Mutating an antibody Fv against an antibiotic biosynthesis monooxygenase

An arginine on a target helix stands out at this site, met in the starting model by aspartates from separate light-chain loops and flanked by tyrosine and methionine. The target is an antibiotic biosynthesis monooxygenase from Hyphomicrobiales, possibly a single domain of it. All structures here are predicted, and each effect comes from comparing modelled interfaces rather than from measurement.

Target sequence: MIYVIATVHIHPGKRADFLEAARSVIAHTVKEEGCLSYDLTSSITEPNAFVFVERWASRDALAAHFDTPHLQEWRRVSADYVVDRKVEVIHPEKVEDL

Starting Fv: VH: QVQLQQPGAELVKPGASVKLSCKASGYTFTKYSINWVKQRPGQGLEWIGNVLPGDGEANYNEKFKNKATLTVDTSSSTAYMQLSSLTSDDSAFYYCVRMFIMTFEYWGQGTLVTVSA VL: EIVMTQAAPSVPVTPGESVSISCRSSKSLLPDYGGYYVNWFLQRPGQSPQLLIYRASNRFSGVPDRFSGSGSETAFTLRTSRVEAEDVGVYYCMQSDQVPYTFGSGTKLELK

Backbone model:
């Protein structure tokens, strides 16, 4: 099980367009084999900053996600809204409940 | 080893259709998209579209959406491309390509389609 | 659609020389996972294309270390040092950043 943290900054005035496109890719991604969760969050202090918080069963599941037509379409559509992004793949040593 | 096996040639008449096959082996067919690429003799390469075999989801280059239909048969690990209403402009090599993380890693040897009266 | 431009249709070389092949995109590409989604292929006469470089700068398995790739945003370069006879063919760049995926028109490497 791995996490992905994708931090995205968008152009001012593109927030509504970005969120609409994101709803579509989320709706498709949650159906993928090996997708455990796929959530988009927003910063309350930085209105153009968003974070995808993703959990995947394996690195192979994440790799398959990159080949899906819905991610490819997402990349095409979102390219006009995005200023920059940083994507981190996290291999946890341990996940504890508190 | 990864292999994408394509027939070497197809001779077809104008106005007809042809269905090109791409038999995959050496990997889990449903985990990688199959992309199709056209190359006219002595010319460059054009991406036609792709299909993800696990669910049949596809993207098409707009230029080919009324020319090509991409399908898969997961039981035989075979991808298909049907080309319709053939003209001389369709005479070309057609390659199938396995993609992995947006990278065209492994190419078939191509099928030469010749459209001739 | 993103247009990939290879300005040089051919480059004549002498064996042992170094050569660079350029490719430019009509839009700035966005990097992901430490790289730009630009692939380089070699097509030798009578063969299908073969992958040389992925994500702009990573050599594919089995590719000799005399091949390297570099670039960012709109400008990408394939370099081969100490050209060998087997390096003859047509070199294509391709962007896989956004569908439709698009190729450069190719650059033919020819022995003088």
């Amino acid at each position: 099980m791995i996490y992905v943290i994708a931090t995205v900054h968008i152009h001012p005035g593109k927030r509504a367009d970005f969120l609409e496109a994101a709803r579509s890719v989320i709706a498709h991604t949650v159906k993928e084999e090996g997708c455990l969760s796929y959530d988009l969050t927003s910063s309350i202090t930085e209105p153009n900053a968003f974070v995808f918080v993703e959990r995947w069963a394996s690195r192979d599941a994440l790799a398959a996600h990159f080949d899906t037509p819905h991610l490819q379409e997402w990349r095409r559509v979102s390219a006009d809204y995005v200023v920059d992004r940083k994507v981190e793949v996290i291999h946890p040593e341990k996940v504890e409940d508190l | 080893q990864v292999q994408l096996q394509q027939p070497g040639a197809e001779l077809v008449k104008p106005g007809a259709s042809v269905k090109l096959s791409c038999k995959a082996s050496g990997y889990t067919f449903t985990k990688y998209s199959i992309n199709w690429v056209k190359q006219r003799p002595g010319q460059g390469l054009e991406w036609i579209g792709n299909v993800l075999p696990g669910d049949g989801e596809a993207n098409y280059n707009e230029k080919f959406k009324n020319k090509a239909t991409l399908t898969v048969d997961t039981s035989s690990s075979t991808a298909y491309m049907q080309l319709s209403s053939l003209t001389s402009d369709d005479s070309a090599f057609y390659y199938c390509v396995r993609m992995f993380i947006m990278t065209f890693e492994y190419w078939g040897q191509g099928t030469l389609v010749t459209v001739s009266a | 659609e993103i247009v990939m431009t290879q300005a040089a249709p051919s480059v004549p070389v002498t064996p042992g020389e170094s050569v660079s092949i350029s490719c430019r995109s009509s839009k700035s590409l966005l990097p992901d996972y430490g790289g730009y989604y630009v692939n380089w292929f070699l097509q030798r006469p009578g063969q299908s294309p073969q992958l040389l470089i992925y994500r702009a700068s990573n050599r594919f398995s089995g590719v000799p270390d005399r091949f390297s790739g570099s670039g960012s945003e709109t400008a990408f370069t394939l370099r081969t040092s100490r050209v060998e006879a087997e390096d003859v063919g047509v070199y294509y760049c391709m962007q896989s950043d956004q569908v439709p995926y698009t190729f450069g028109s190719g650059t033919k490497l020819e022995l003088k």

Numbering is sequential along each chain, not a standard antibody scheme. The arginine is target R75, and the largely helical site also includes F66, D67, P69, H70, Q72 and R76. Each mutant is made from and compared with the baseline, the best design so far.

Mutant 1. With heavy-chain E57L/light-chain D32F, predicted binding is weaker. In the baseline, E57 in CDR-H2 lies against target P69 and H70 and hydrogen-bonds to the H70 side chain and backbone, while D32 in CDR-L1 forms a salt bridge with target R75. Neither hydrophobic replacement can make those polar bonds. The mutant is not placed reliably, so its contacts are unknown, as is each mutation's share of the loss.

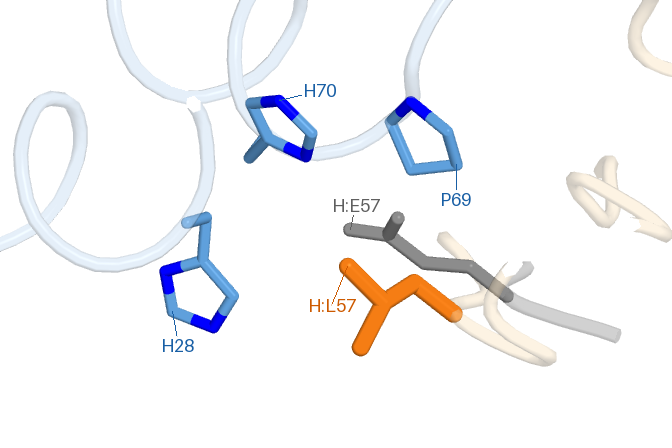
Heavy-chain E57L is shown with the old side chain in gray, the new one in orange, and target H28, P69 and H70 in blue. Only one of the repeated predictions is pictured each time, with dashes for its possible hydrogen bonds; only those that persist from model to model count as bonds in the text.

Mutant 2. Light-chain Q98W is strongly disfavored by the calculation. This CDR-L3 glutamine rests on target R76 and A79, and the tryptophan version yields no trustworthy pose. A large, rigid indole may not fit so close to the helix.

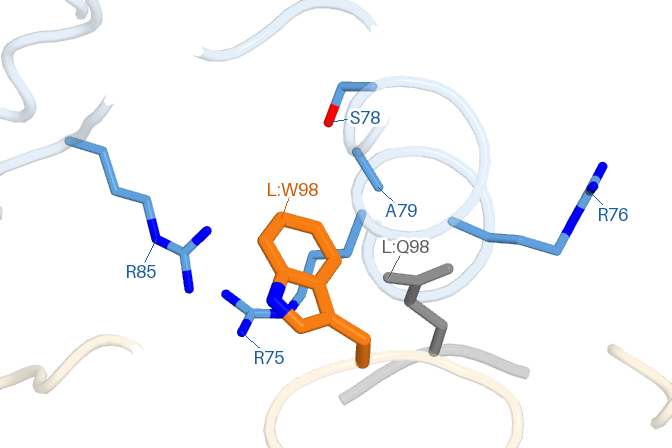
Light-chain Q98W is shown with target R75, R76 and A79.

Mutant 3. Light-chain V99N/Y101Q weakens predicted binding. Both positions are in CDR-L3, where V99 contacts target Q72 and R76 and Y101 hydrogen-bonds to Q72. The amides offer less nonpolar surface, and glutamine lacks tyrosine's reach. Either could matter, but the pose is too uncertain to tell.

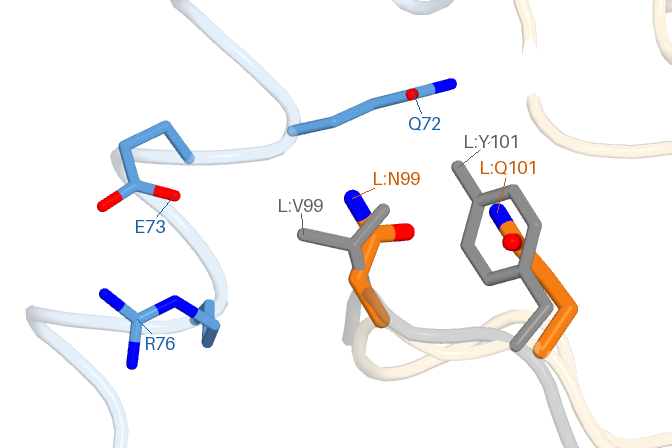
Light-chain V99N/Y101Q is shown with target Q72, E73 and R76.

Mutant 4. For light-chain L30A, predicted binding is weaker. The CDR-L1 leucine reaches target V82 and R85, beyond the end of the helix. No dependable pose emerges for alanine, whose lone methyl may be too small to fill the space or support the loop.

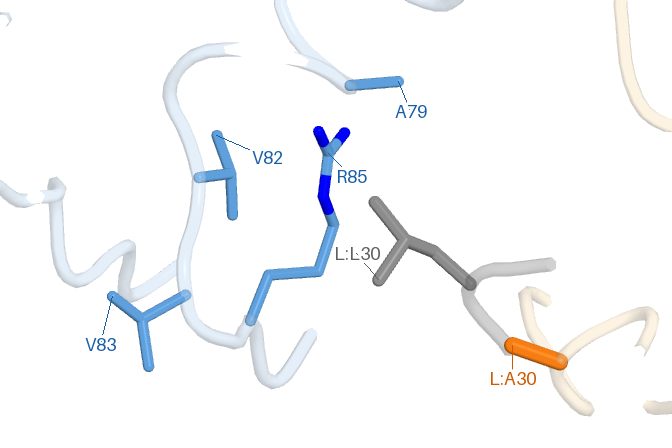
Light-chain L30A is shown with target A79, V82 and R85.

Mutant 5. Light-chain D97Y makes predicted binding much weaker. D97 in CDR-L3 holds target R75 through a salt bridge and a hydrogen bond from its own backbone. Tyrosine removes the complementary charge and adds bulk, a plausible double cost, although its placement is unresolved.

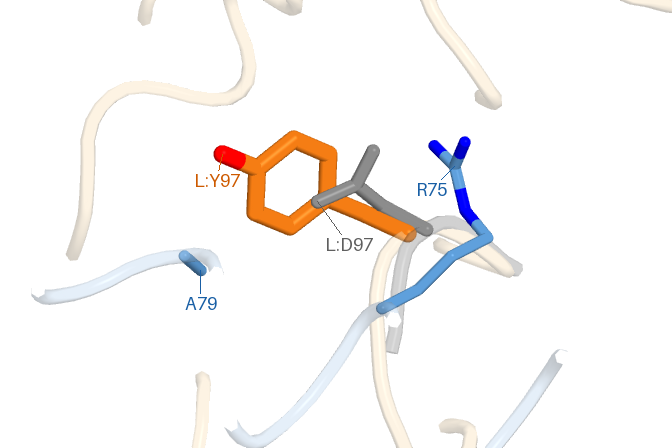
Light-chain D97Y is overlaid on the baseline pose with target R75 and A79.

Mutant 6. Heavy-chain F100W leaves predicted binding about the same. The CDR-H3 phenylalanine sits on target A63, and tryptophan keeps that contact while extending to A64. The larger ring is accommodated without evident benefit, and the baseline keeps F100.

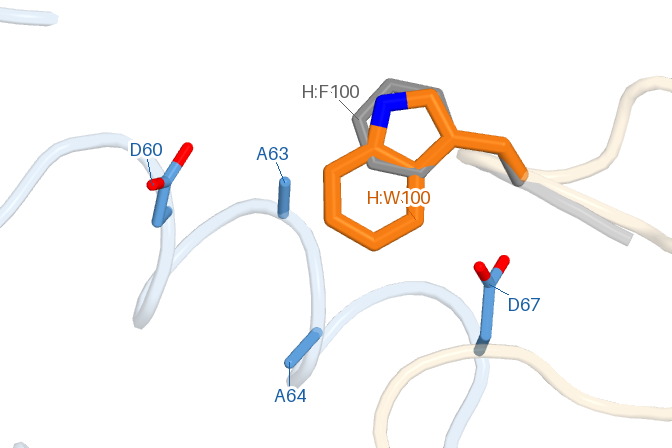
Heavy-chain F100W is shown with target A63, A64 and D67.

Mutant 7. Heavy-chain F100K is neutral in the calculation. Lysine gives up the contact with target A63 and only grazes D67, forming no salt bridge. Since a larger aromatic and a flexible cation both pass with little effect, this side chain probably contributes little. The starting design is still the baseline.

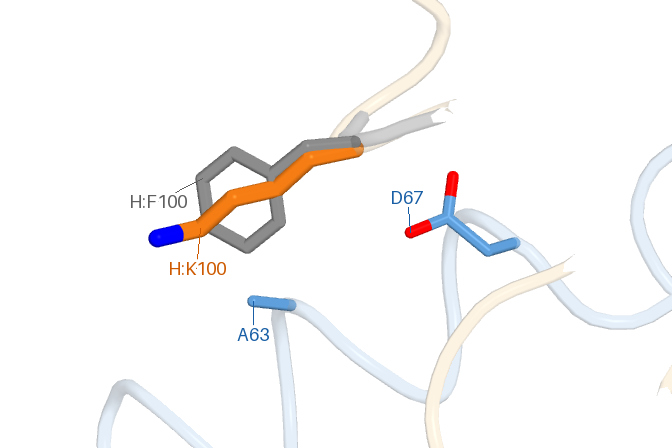
Heavy-chain F100K is shown with target A63 and D67.

Mutant 8. With heavy-chain M99R/M102W, predicted binding falls sharply. These CDR-H3 methionines lie against target D67 and R75, respectively. Arginine could in principle pair with aspartate, and tryptophan could stack on arginine, but no credible pose results. Enlarging both side chains may crowd the center of the interface.

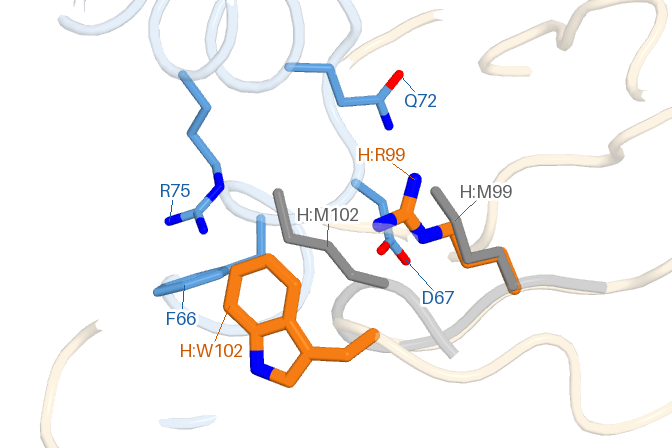
Heavy-chain M99R/M102W is overlaid on the baseline pose with target F66, D67, Q72 and R75.

Mutant 9. Light-chain Y37F/V99I is favored by the calculation. Without the hydroxyl, the CDR-L1 ring at 37 keeps its contact with target R75 and adds F66, while I99 covers target Q72 and R76 as valine did. Elsewhere, heavy-chain M102 meets target Q72 and light-chain Y33 hydrogen-bonds to target R59, though some packing on target D67, R76 and V82 lapses. A snugger nonpolar fit is a reasonable explanation, but neither mutation is isolated. Both enter the baseline.

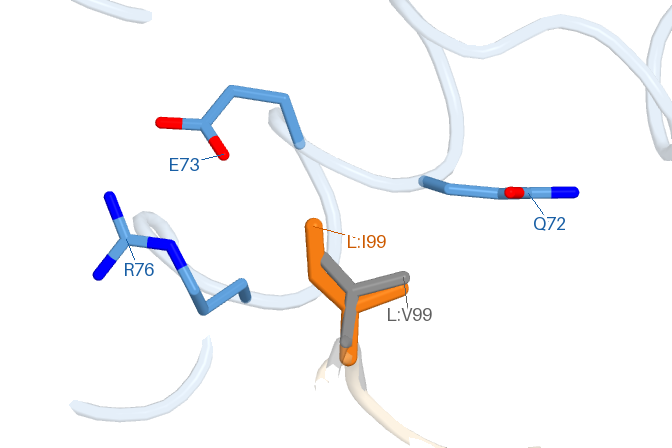
Light-chain V99I is shown with target Q72, E73 and R76.

Mutant 10. With heavy-chain S33V, predicted binding is much stronger. The CDR-H1 serine hardly reaches target D67, whereas valine packs against it, and heavy-chain M99 regains its own D67 contact. The branched side chain seems to fill a gap, suggesting that even a charged residue can offer useful packing surface. The gain comes although heavy-chain I101 leaves target F66 and light-chain Y33 loses its bond to target R59. V33 is carried forward.

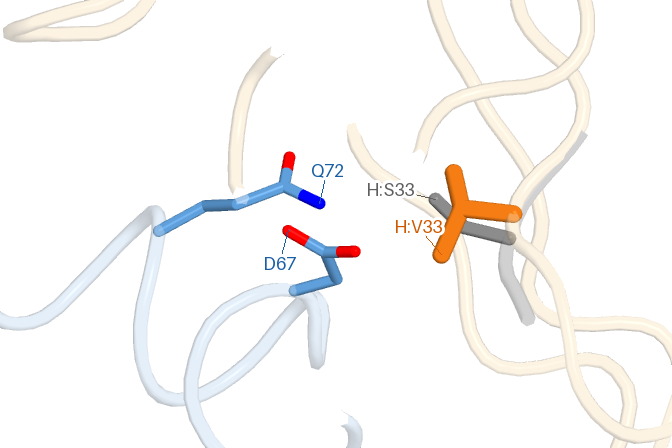
Heavy-chain S33V is shown with target D67 and Q72.

Mutant 11. The calculation strongly disfavors heavy-chain E57Y/light-chain I99Q. Y57 touches target H28, P69 and H70 but lacks glutamate's hydrogen bonds to H70. Q99 keeps target Q72 and loses R76. Farther off, light-chain D97 releases target R75 and light-chain D32 loses a salt bridge that the baseline makes with target R85. A new hydrogen bond from heavy-chain D55 to target H28 does not compensate. The Fv appears to shift toward H28 at the expense of its charge pairs.

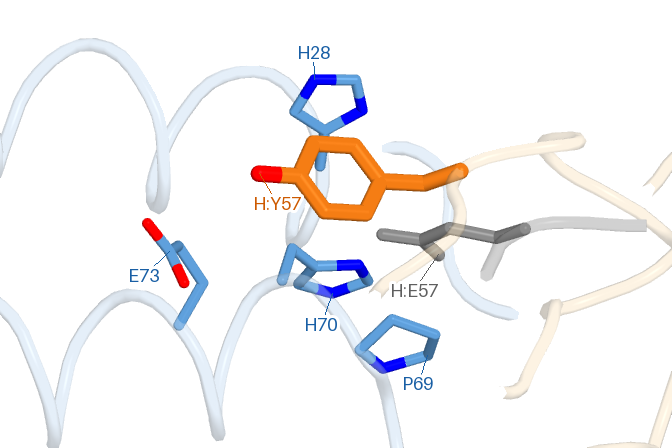
Heavy-chain E57Y is shown with target H28, P69, H70 and E73.

Mutant 12. Heavy-chain M102L/light-chain L30V strengthens predicted binding. L102 retains methionine's contact with target R75 and its backbone hydrogen bond to D67, and adds packing on F66, which heavy-chain I101 also regains. Light-chain L30 by now only brushes target R85; with valine there, the backbone hydrogen-bonds to target R75. Compact, branched side chains may let both loops settle closer, though the credit cannot be divided. This pair joins the baseline.

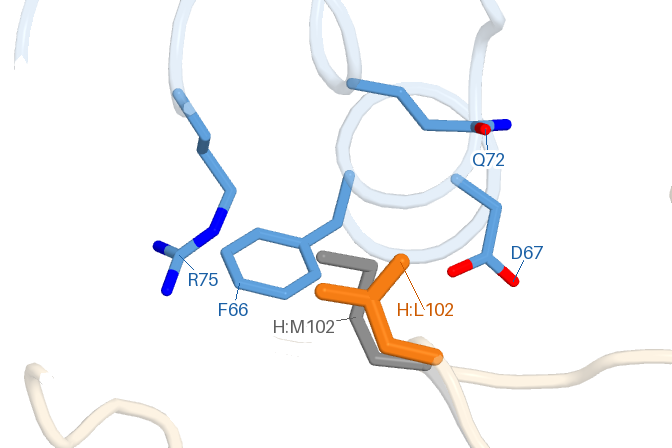
Heavy-chain M102L is shown with target F66, D67, Q72 and R75.

Mutant 13. Heavy-chain M99G/light-chain Y101F is disfavored by the calculation. Glycine leaves almost nothing against target D67 and may loosen CDR-H3. F101 still lies on target Q72 but has no hydroxyl to bond with it. Heavy-chain I101 and L102 both come off target F66, and light-chain V30 loses its bond to target R75. New contacts with target A63, T68 and Q72 apparently do not repay these losses.

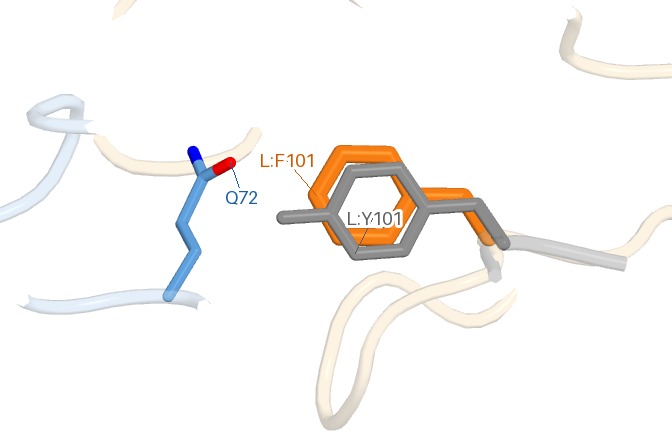
Light-chain Y101F is shown with target Q72.

Mutant 14. Light-chain F37R gives weaker predicted binding. A ring that packs on target F66 and R75 is replaced by a positive charge close to R75, so repulsion and lost packing are the likely causes. In the same loop, V30 loses its backbone bond to target R75 and D32 its contact with target F66.

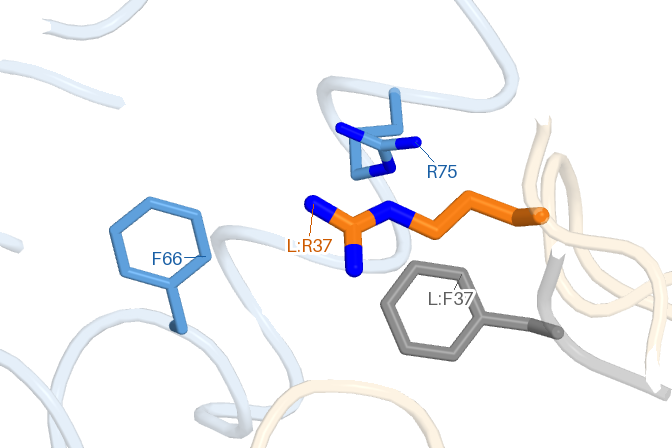
Light-chain F37R is shown with target F66 and R75.

Mutant 15. For heavy-chain L52H/light-chain I99D, predicted binding is far weaker. In CDR-H2, histidine contacts target T68 in place of leucine's P69. D99 abandons isoleucine's packing on target Q72 and R76 and scarcely reaches the arginine, so opposite charges yield no salt bridge. Heavy-chain N50 and E57 also lose their hydrogen bonds to target Q72 and H70, respectively, which suggests that CDR-H2 is displaced.

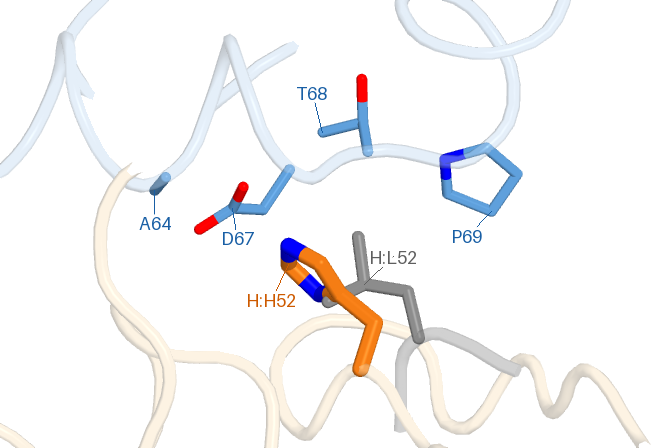
Heavy-chain L52H is shown with target D67, T68 and P69.

Mutant 16. With heavy-chain L102P/light-chain D97G, predicted binding weakens. Proline keeps target F66 but loses R75, and the backbone bond to target D67 disappears, as expected for a residue with no amide hydrogen. G97 retains the backbone bond to target R75 but cannot form the salt bridge, and light-chain V30 also lets go of R75. Either mutation could account for the decline.

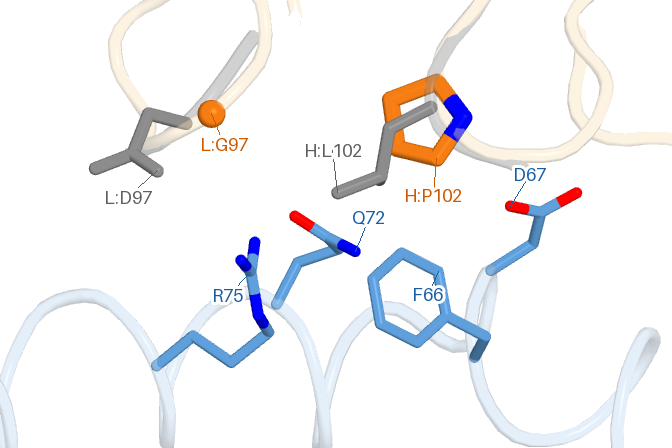
Heavy-chain L102P/light-chain D97G is shown with target F66, D67, Q72 and R75.

Mutant 17. Heavy-chain I101V/light-chain Q98L makes little difference to predicted binding. In CDR-H3, the shorter valine keeps target A63 and the backbone bond to D67 but no longer reaches F66. L98 trades target R76 for R75 and A79, while light-chain V30 and F37 lose their R75 contacts. Gains and losses may cancel, and neither mutation is kept.

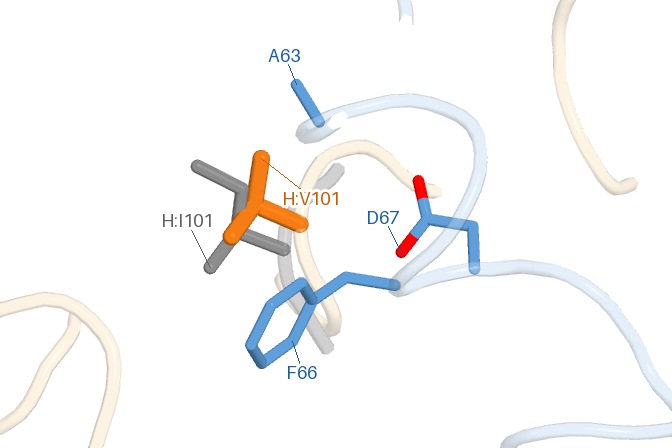
Heavy-chain I101V is shown with target A63, F66 and D67.

The best design is mutant 12, which carries heavy-chain S33V/M102L and light-chain L30V/Y37F/V99I. Its interface is confidently modelled, and its predicted binding is much stronger than that of the starting Fv.

Final Fv: VH: QVQLQQPGAELVKPGASVKLSCKASGYTFTKYVINWVKQRPGQGLEWIGNVLPGDGEANYNEKFKNKATLTVDTSSSTAYMQLSSLTSDDSAFYYCVRMFILTFEYWGQGTLVTVSA VL: EIVMTQAAPSVPVTPGESVSISCRSSKSLVPDYGGYFVNWFLQRPGQSPQLLIYRASNRFSGVPDRFSGSGSETAFTLRTSRVEAEDVGVYYCMQSDQIPYTFGSGTKLELK

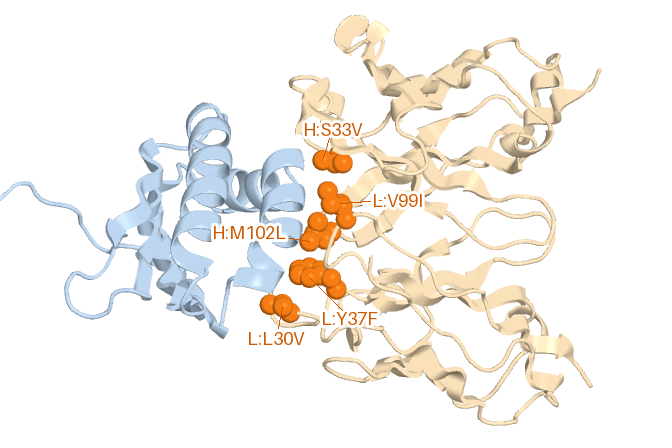
The final complex is shown with the target in pale blue, the Fv in pale orange, and side chains that differ from the start as orange spheres.

Against this target, the predictions favor acidic and nonpolar groups together around R75. Light-chain D32 and D97 supply the salt bridges, with D32 also pairing with target R85, and the backbone of light-chain V30 adds a hydrogen bond. Light-chain F37 and heavy-chain L102 pack on both R75 and F66 of the target. At target D67, the calculation favors close packing from heavy-chain V33, the clearest single gain, alongside heavy-chain M99 and backbone bonds from heavy-chain 101 and 102.

Along the rest of the site, the favored arrangement has heavy-chain L52 on target P69, heavy-chain E57 bonded to target H70, and heavy-chain N50 and light-chain Y101 bonded to target Q72. A branched nonpolar residue at light-chain 99 covers target Q72 and R76. Heavy-chain 100 tolerates quite different side chains.

The predictions argue against a positive charge at light-chain 37, tyrosine at light-chain 97, tryptophan at light-chain 98 and alanine at light-chain 30. On the less direct evidence of paired mutations, they also disfavor polar residues at light-chain 99, replacement of heavy-chain E57 or light-chain Y101, and glycine, proline or added bulk in CDR-H3 where it meets target D67 and R75.